Scientist: The target is the beta-barrel protein YwiB from Paenibacillus.

Target sequence: MSNKKNVRIRITSVAGQESIIQEARGELYIREGKVYVLYQETSEEMGSTSTMVKAGPEELKITRKGQVGSEQTFVAGHSRTGWYRMPQGSLPMETRTRTYVRNLQDGIGVIDWSYDLYVGEEHAGLYILSLTIQEDVR

Starting minibinder sequence: MSREELAERLVREEAEVVSSILSIEDPELRRKGAAGVGAILALRGGVSLRRPVRELRALLRELREEARQ

The two are predicted to dock like this:
Amino acid sequence: MSNKKNVRIRITSVAGQESIIQEARGELYIREGKVYVLYQETSEEMGSTSTMVKAGPEELKITRKGQVGSEQTFVAGHSRTGWYRMPQGSLPMETRTRTYVRNLQDGIGVIDWSYDLYVGEEHAGLYILSLTIQEDVR
Amino acid sequence: MSREELAERLVREEAEVVSSILSIEDPELRRKGAAGVGAILALRGGVSLRRPVRELRALLRELREEARQ
């Protein structure tokens, strides 16, 4: 039986000298050792877009659906090709994941990962991310 | 203007600018542009970032200036 909870999340992204913090409320459930977090993007520029974080033991997948569409997969030590949707076709984006650490207890805790982004064989940047998941207690 | 109408307009403008960047004739500048587009549109796009359309326009302007040199 999946364990569905209301959660609060915080995402910290570091790229070069920039640090960005995003907070949201969402839903969490656990199935077959994977933790799923679904939340709605709150930025006006993202419109009606939902984000699903699927955190497996060795694979992290982040999918956006709505007015913004994208998918990226992260597996430490491996390269994966994702995409960003555009009207003229998808823009392929390659993630070369350096680290992925999942420190969760019943889905609550912290997920840390870092990767290099490539577009058309060009290095676009190094990204270091942390997702903190807390119960949204009533 | 509704949040959805604003987002639809911004997505359309974003696509137009990206298309211009990816149509740059110089292949080295086009590759640099593609990487810049990726950096602007990466998963950190959203709440705390500067508006993607403005950054994409600045990138296009910079690439066009480099092409003149």

Colleague: All the structures and binding effects here come from computation rather than measurement.

Scientist: Should the binder variant with R3Y and R31H bind worse than the starting design?

Colleague: Yes, it is predicted to bind worse. Binder R3, in helix 1, hydrogen-bonds to the backbone of target E41, T42, S43 and G47, while R31, in helix 2, forms a salt bridge with target E122. The variant cannot be placed reliably on the target, so its contacts are unknown and neither replacement can be singled out. The starting design remains the current lead.

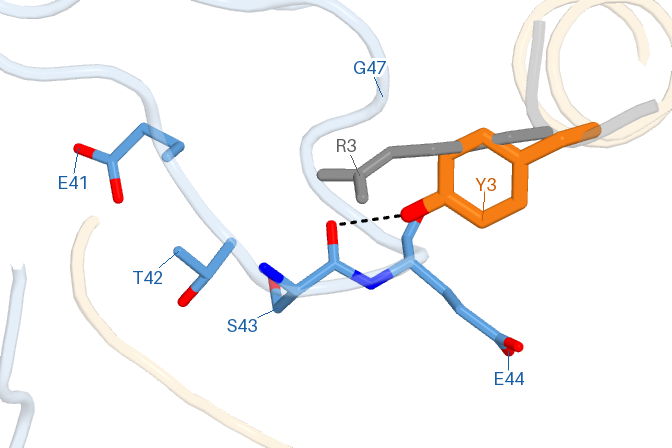
Binder R3Y beside target E41, T42, S43, E44 and G47, with the old side chain gray, the new one orange and target residues blue. Throughout, dashed lines are the polar contacts of just the one model drawn; the text goes by what most predictions agree on, which may be fewer bonds.

Scientist: Are E28S and P52K likely to make the binder stickier?

Colleague: Yes, it is predicted to be far stickier, and this becomes the current lead. The contacts do not explain why. Binder position 28, in helix 2, has no lasting contact before or after. In helix 3, P52 only grazes target E45, and K52 finds no steady partner.

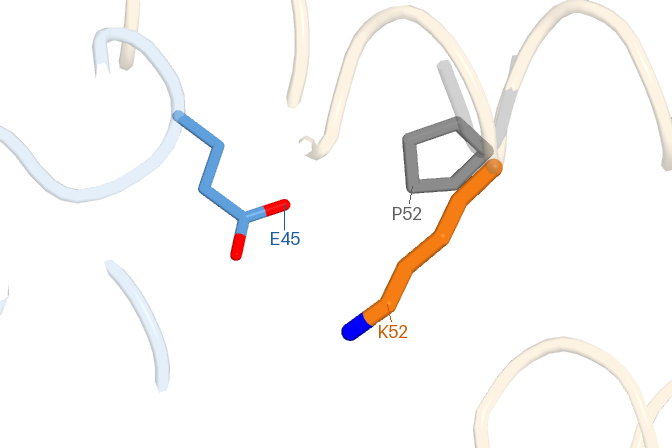
Binder P52K beside target E45.

Scientist: Is the R44Y variant a stronger binder?

Colleague: Yes, it is modelled as stronger, so Y44 is carried forward. In helix 2, R44 forms a salt bridge with target E18 and rests against I20 and Y127. Tyrosine keeps the I20 contact, and binder R3 gains hydrogen bonds to the target backbone at E41, S43 and G47. An aromatic ring beside isoleucine may suit this spot better than a charge pair.

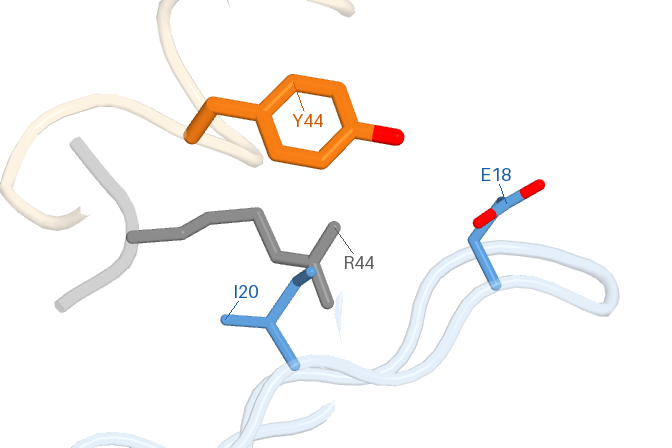
Binder R44Y near target E18 and I20, with the old binder laid onto the new pose.

Scientist: What is the expected binding outcome of E14P with L43F?

Colleague: Greatly diminished binding is expected, so neither is kept. Binder E14 hydrogen-bonds to target Y84 and lies against Y84 and M86. Proline loses these contacts and may distort helix 1. In helix 2, L43 touches target E18 and I20, while phenylalanine also reaches S13, V14, A15 and Y127. The binder shifts, however, and its R3 loses part of its hold. Either replacement could be responsible.

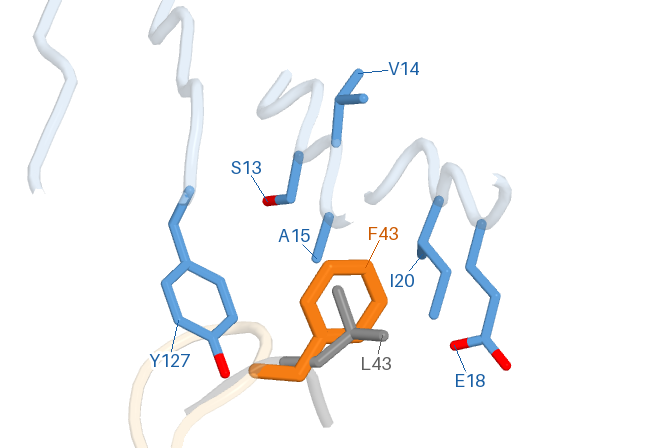
Binder L43F among target S13, V14, A15, E18, I20 and Y127.

Scientist: What do A15S and R50Q do to complex formation?

Colleague: It is predicted to be disfavoured, and both are dropped. Binder S15, like alanine, touches target P87 and hydrogen-bonds to Q88. In helix 3, Q50 stays against target E45 but lacks the backbone hydrogen bond of R50. Binder R3 also loses bonds to target E41 and S43, and binder A7 leaves target M46, suggesting a less well seated helix 1.

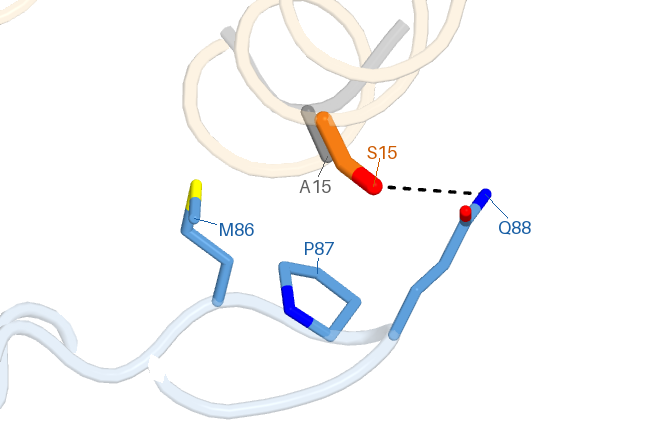
Binder A15S beside target M86, P87 and Q88.

Scientist: Should E14M with K52A bind worse than the current lead?

Colleague: No, it is predicted to bind better, and both are kept. Binder E14 and K52 each hydrogen-bond to target Y84 beforehand. M14 gives up that bond but still lies against target Y84 and M86, while A52 has no steady contact. Binder E4, V11 and L41 gain packing against target S48, P87 and M86, respectively. Removing charges near this largely nonpolar patch may help, though the replacements' effects cannot be separated.

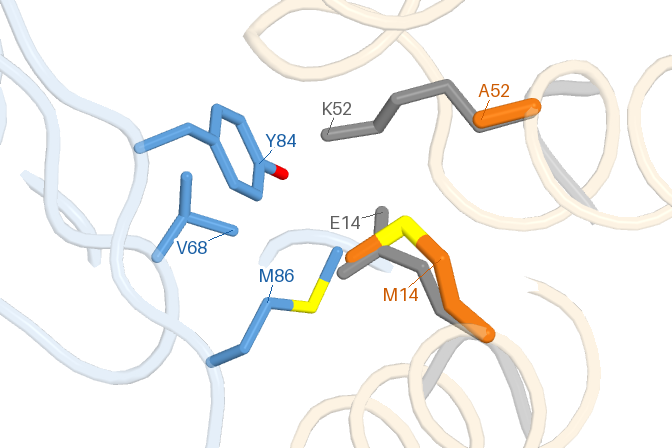
Binder E14M and K52A near target V68, Y84 and M86.

Scientist: Are E8D and L10K likely to make the binder stickier?

Colleague: No, predicted binding is about unchanged, so the current lead stays. In helix 1, shortening E8 to aspartate leaves only a glancing contact with target Q67. K10 rests against target E45 as leucine does, with no salt bridge of its own despite the opposite charges.

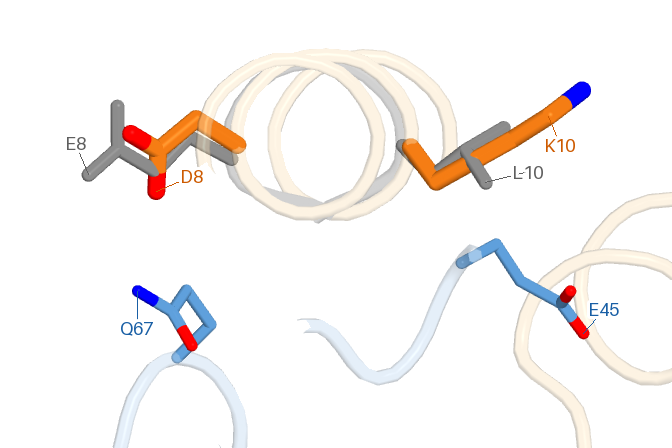
Binder L10K and E8D beside target E45 and Q67.

Scientist: Is the variant with S19D and R31G a stronger binder?

Colleague: No, it is computed to bind about as well, and is not adopted. In helix 1, D19 keeps serine's hydrogen bond to target Q88 and adds packing there. Binder G31 loses the salt bridge to target E122. Either that bridge is dispensable or D19 offsets its loss.

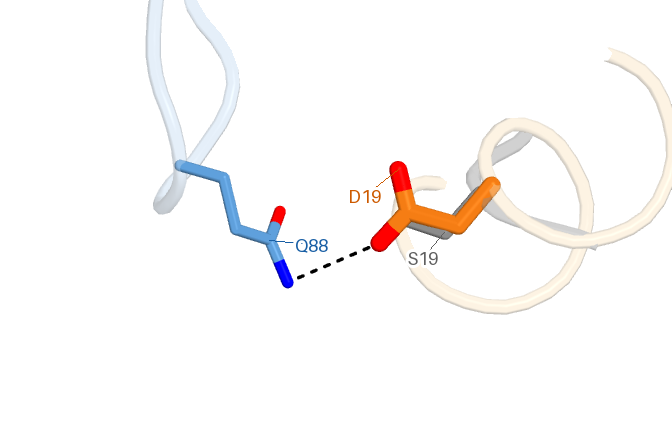
Binder S19D beside target Q88.

Scientist: What binding outcome is expected for V47H?

Colleague: Essentially unchanged binding is expected, so valine stays. Both side chains at this binder loop position lie against target I20 and Q22. Histidine adds a hydrogen bond to Q22, which may only repay the cost of taking polar groups out of water.

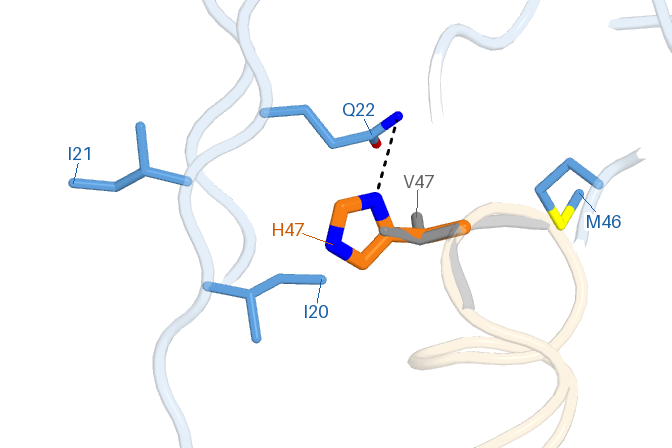
Binder V47H near target I20, I21, Q22 and M46.

Scientist: Predict the effect of A7V with M14Y on complex formation.

Colleague: It is predicted to be disfavoured, so neither is kept. Binder A7 fits against target M46 and Q67, whereas valine trades M46 for E45 and G47. Binder Y14 keeps target M86 but loses Y84. Nearby, binder R3 and E4 lose hydrogen bonds to target E41 and S48. Extra bulk at either position may unsettle helix 1.

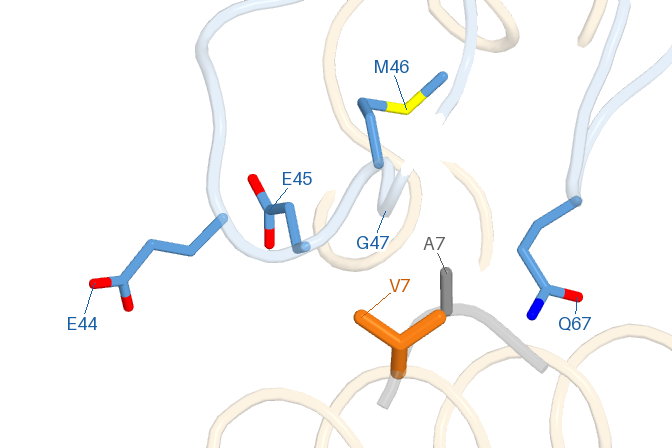
Binder A7V among target E44, E45, M46, G47 and Q67.

Scientist: Should M14Q bind worse than the current lead?

Colleague: No, the prediction is about the same, and methionine stays. Binder Q14 preserves the packing against target Y84 and M86 and adds a hydrogen bond to Y84. This suggests that a flexible, uncharged side chain serves here even when polar.

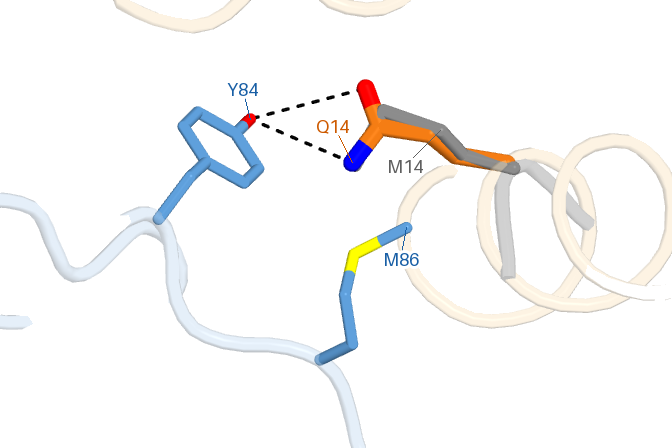
Binder M14Q beside target Y84 and M86.

Scientist: Are A7Y and A34I likely to make the binder stickier?

Colleague: No, it is modelled as less sticky, and both are dropped. Binder Y7 keeps target Q67 and hydrogen-bonds to its backbone, but loses M46, while binder E4 loses target S48 and Q67. In helix 2, A34 only brushes target V119, and I34 brushes L91 and V119. Crowding at position 7 would fit both this and the valine variant, although neither isolates it.

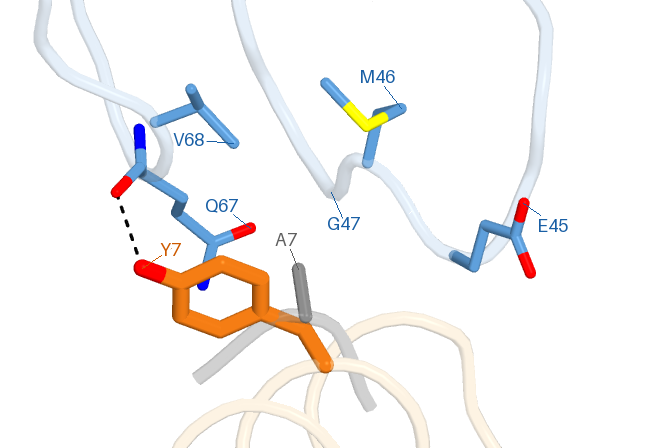
Binder A7Y among target E45, M46, G47, Q67 and V68.

Scientist: Is the G46A variant a stronger binder?

Colleague: No, it is predicted to bind about as well, so glycine stays. In the binder loop, G46 makes a backbone hydrogen bond to target R64. Alanine leans against R64 instead, apparently an even exchange.

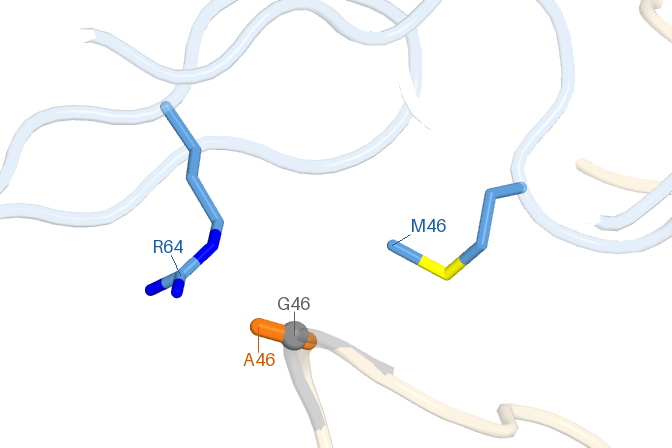
Binder G46A near target M46 and R64.

Scientist: What is the expected outcome of L43M with V47M?

Colleague: Binding is expected to be roughly unchanged, and neither is adopted. Binder M43 keeps leucine's contacts with target S13, A15, E18 and I20, adding S19 and Y127. Binder M47 covers target I20 and Q22 as valine does. Both sites seem to accept a flexible nonpolar chain, but the wider reach brings no evident gain.

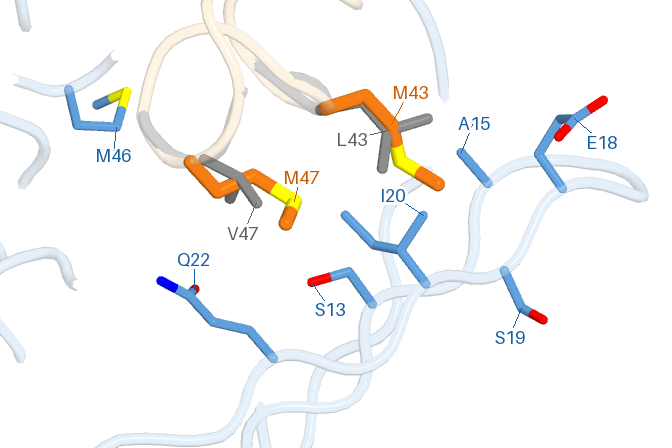
Binder L43M and V47M near target S13, A15, E18, S19, I20 and Q22.

Scientist: How do E4H and A35F affect complex formation?

Colleague: It is predicted to be disfavoured, so the current lead stands. Binder E4 hydrogen-bonds to target S48 and touches S48 and Q67, whereas histidine engages only Q67. In helix 2, A35 touches target A124, and phenylalanine extends to V119 and E122. Binder A7 also loses target M46. The cost could come from the lost S48 bond, the added bulk, or both.

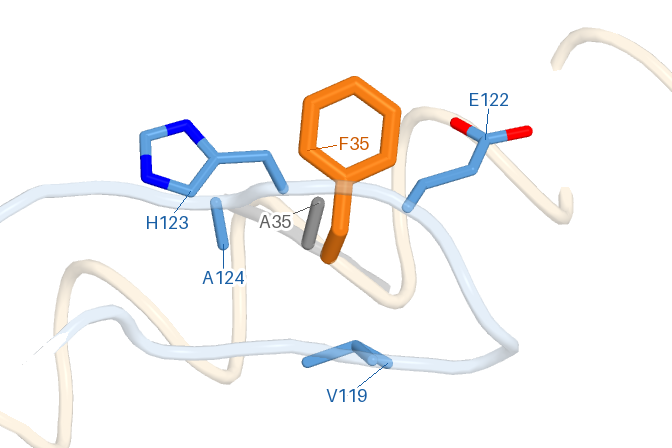
Binder A35F beside target V119, E122, H123 and A124.

Scientist: Should A39P with R50Y bind worse than the current lead?

Colleague: Yes, it is predicted to bind worse, and neither is kept. Binder P39 retains alanine's contact with target A124 and backbone hydrogen bond to Y127, and adds L117. But binder R31 and A35 lose target E122 and A124, perhaps because proline distorts helix 2. Binder Y50 stays against target E45 without the backbone hydrogen bond, as Q50 does.

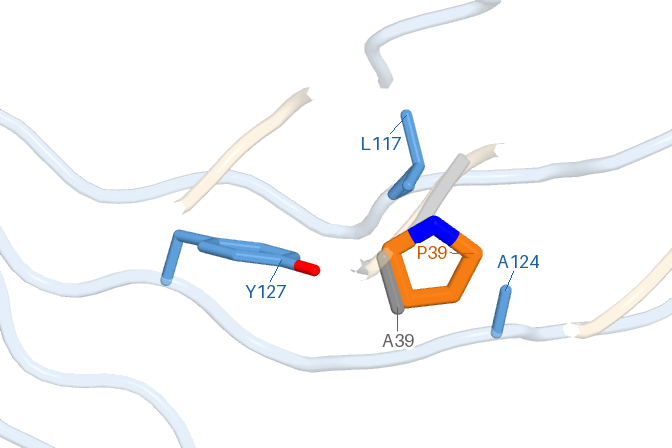
Binder A39P near target L117, A124 and Y127.

Scientist: Which design is best overall?

Colleague: The one carrying E14M, E28S, R44Y and P52A, the last by way of lysine. It is predicted to bind far better than the start, with a confidently modelled interface.

Final sequence: MSREELAERLVREMAEVVSSILSIEDPSLRRKGAAGVGAILALYGGVSLRRAVRELRALLRELREEARQ

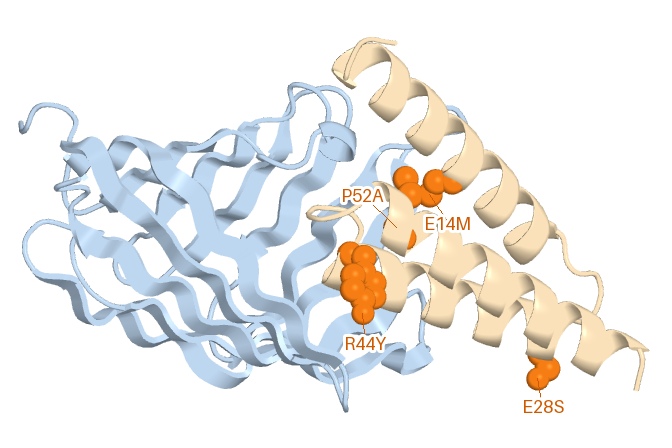
The final complex, with the target pale blue, the binder pale orange and side chains that differ from the start as orange spheres.

Scientist: What does this target want from a binder?

Colleague: On helix 1, the predictions favour R3 for bonding to the target backbone at E41, S43 and G47, E4 for target S48, and a small A7 against target M46 and Q67. At binder position 14, they favour flexible, uncharged methionine or glutamine against target Y84 and M86.

On helix 2, they favour small A35 and A39 against target A124, leucine or methionine at 43, and tyrosine at 44, which in the final model touches target I20 and hydrogen-bonds to E18. Binder position 47 accepts valine, histidine or methionine, while R50 supplies a backbone hydrogen bond to target E45.

The predictions argue against prolines within the contacting helices, bulk at binder position 7, and changes that loosen R3, E4 or R50, though these lessons come from paired replacements. Extra contacts alone do not ensure better predicted binding, and the large gain from E28S with P52K comes without a steady contact at either position.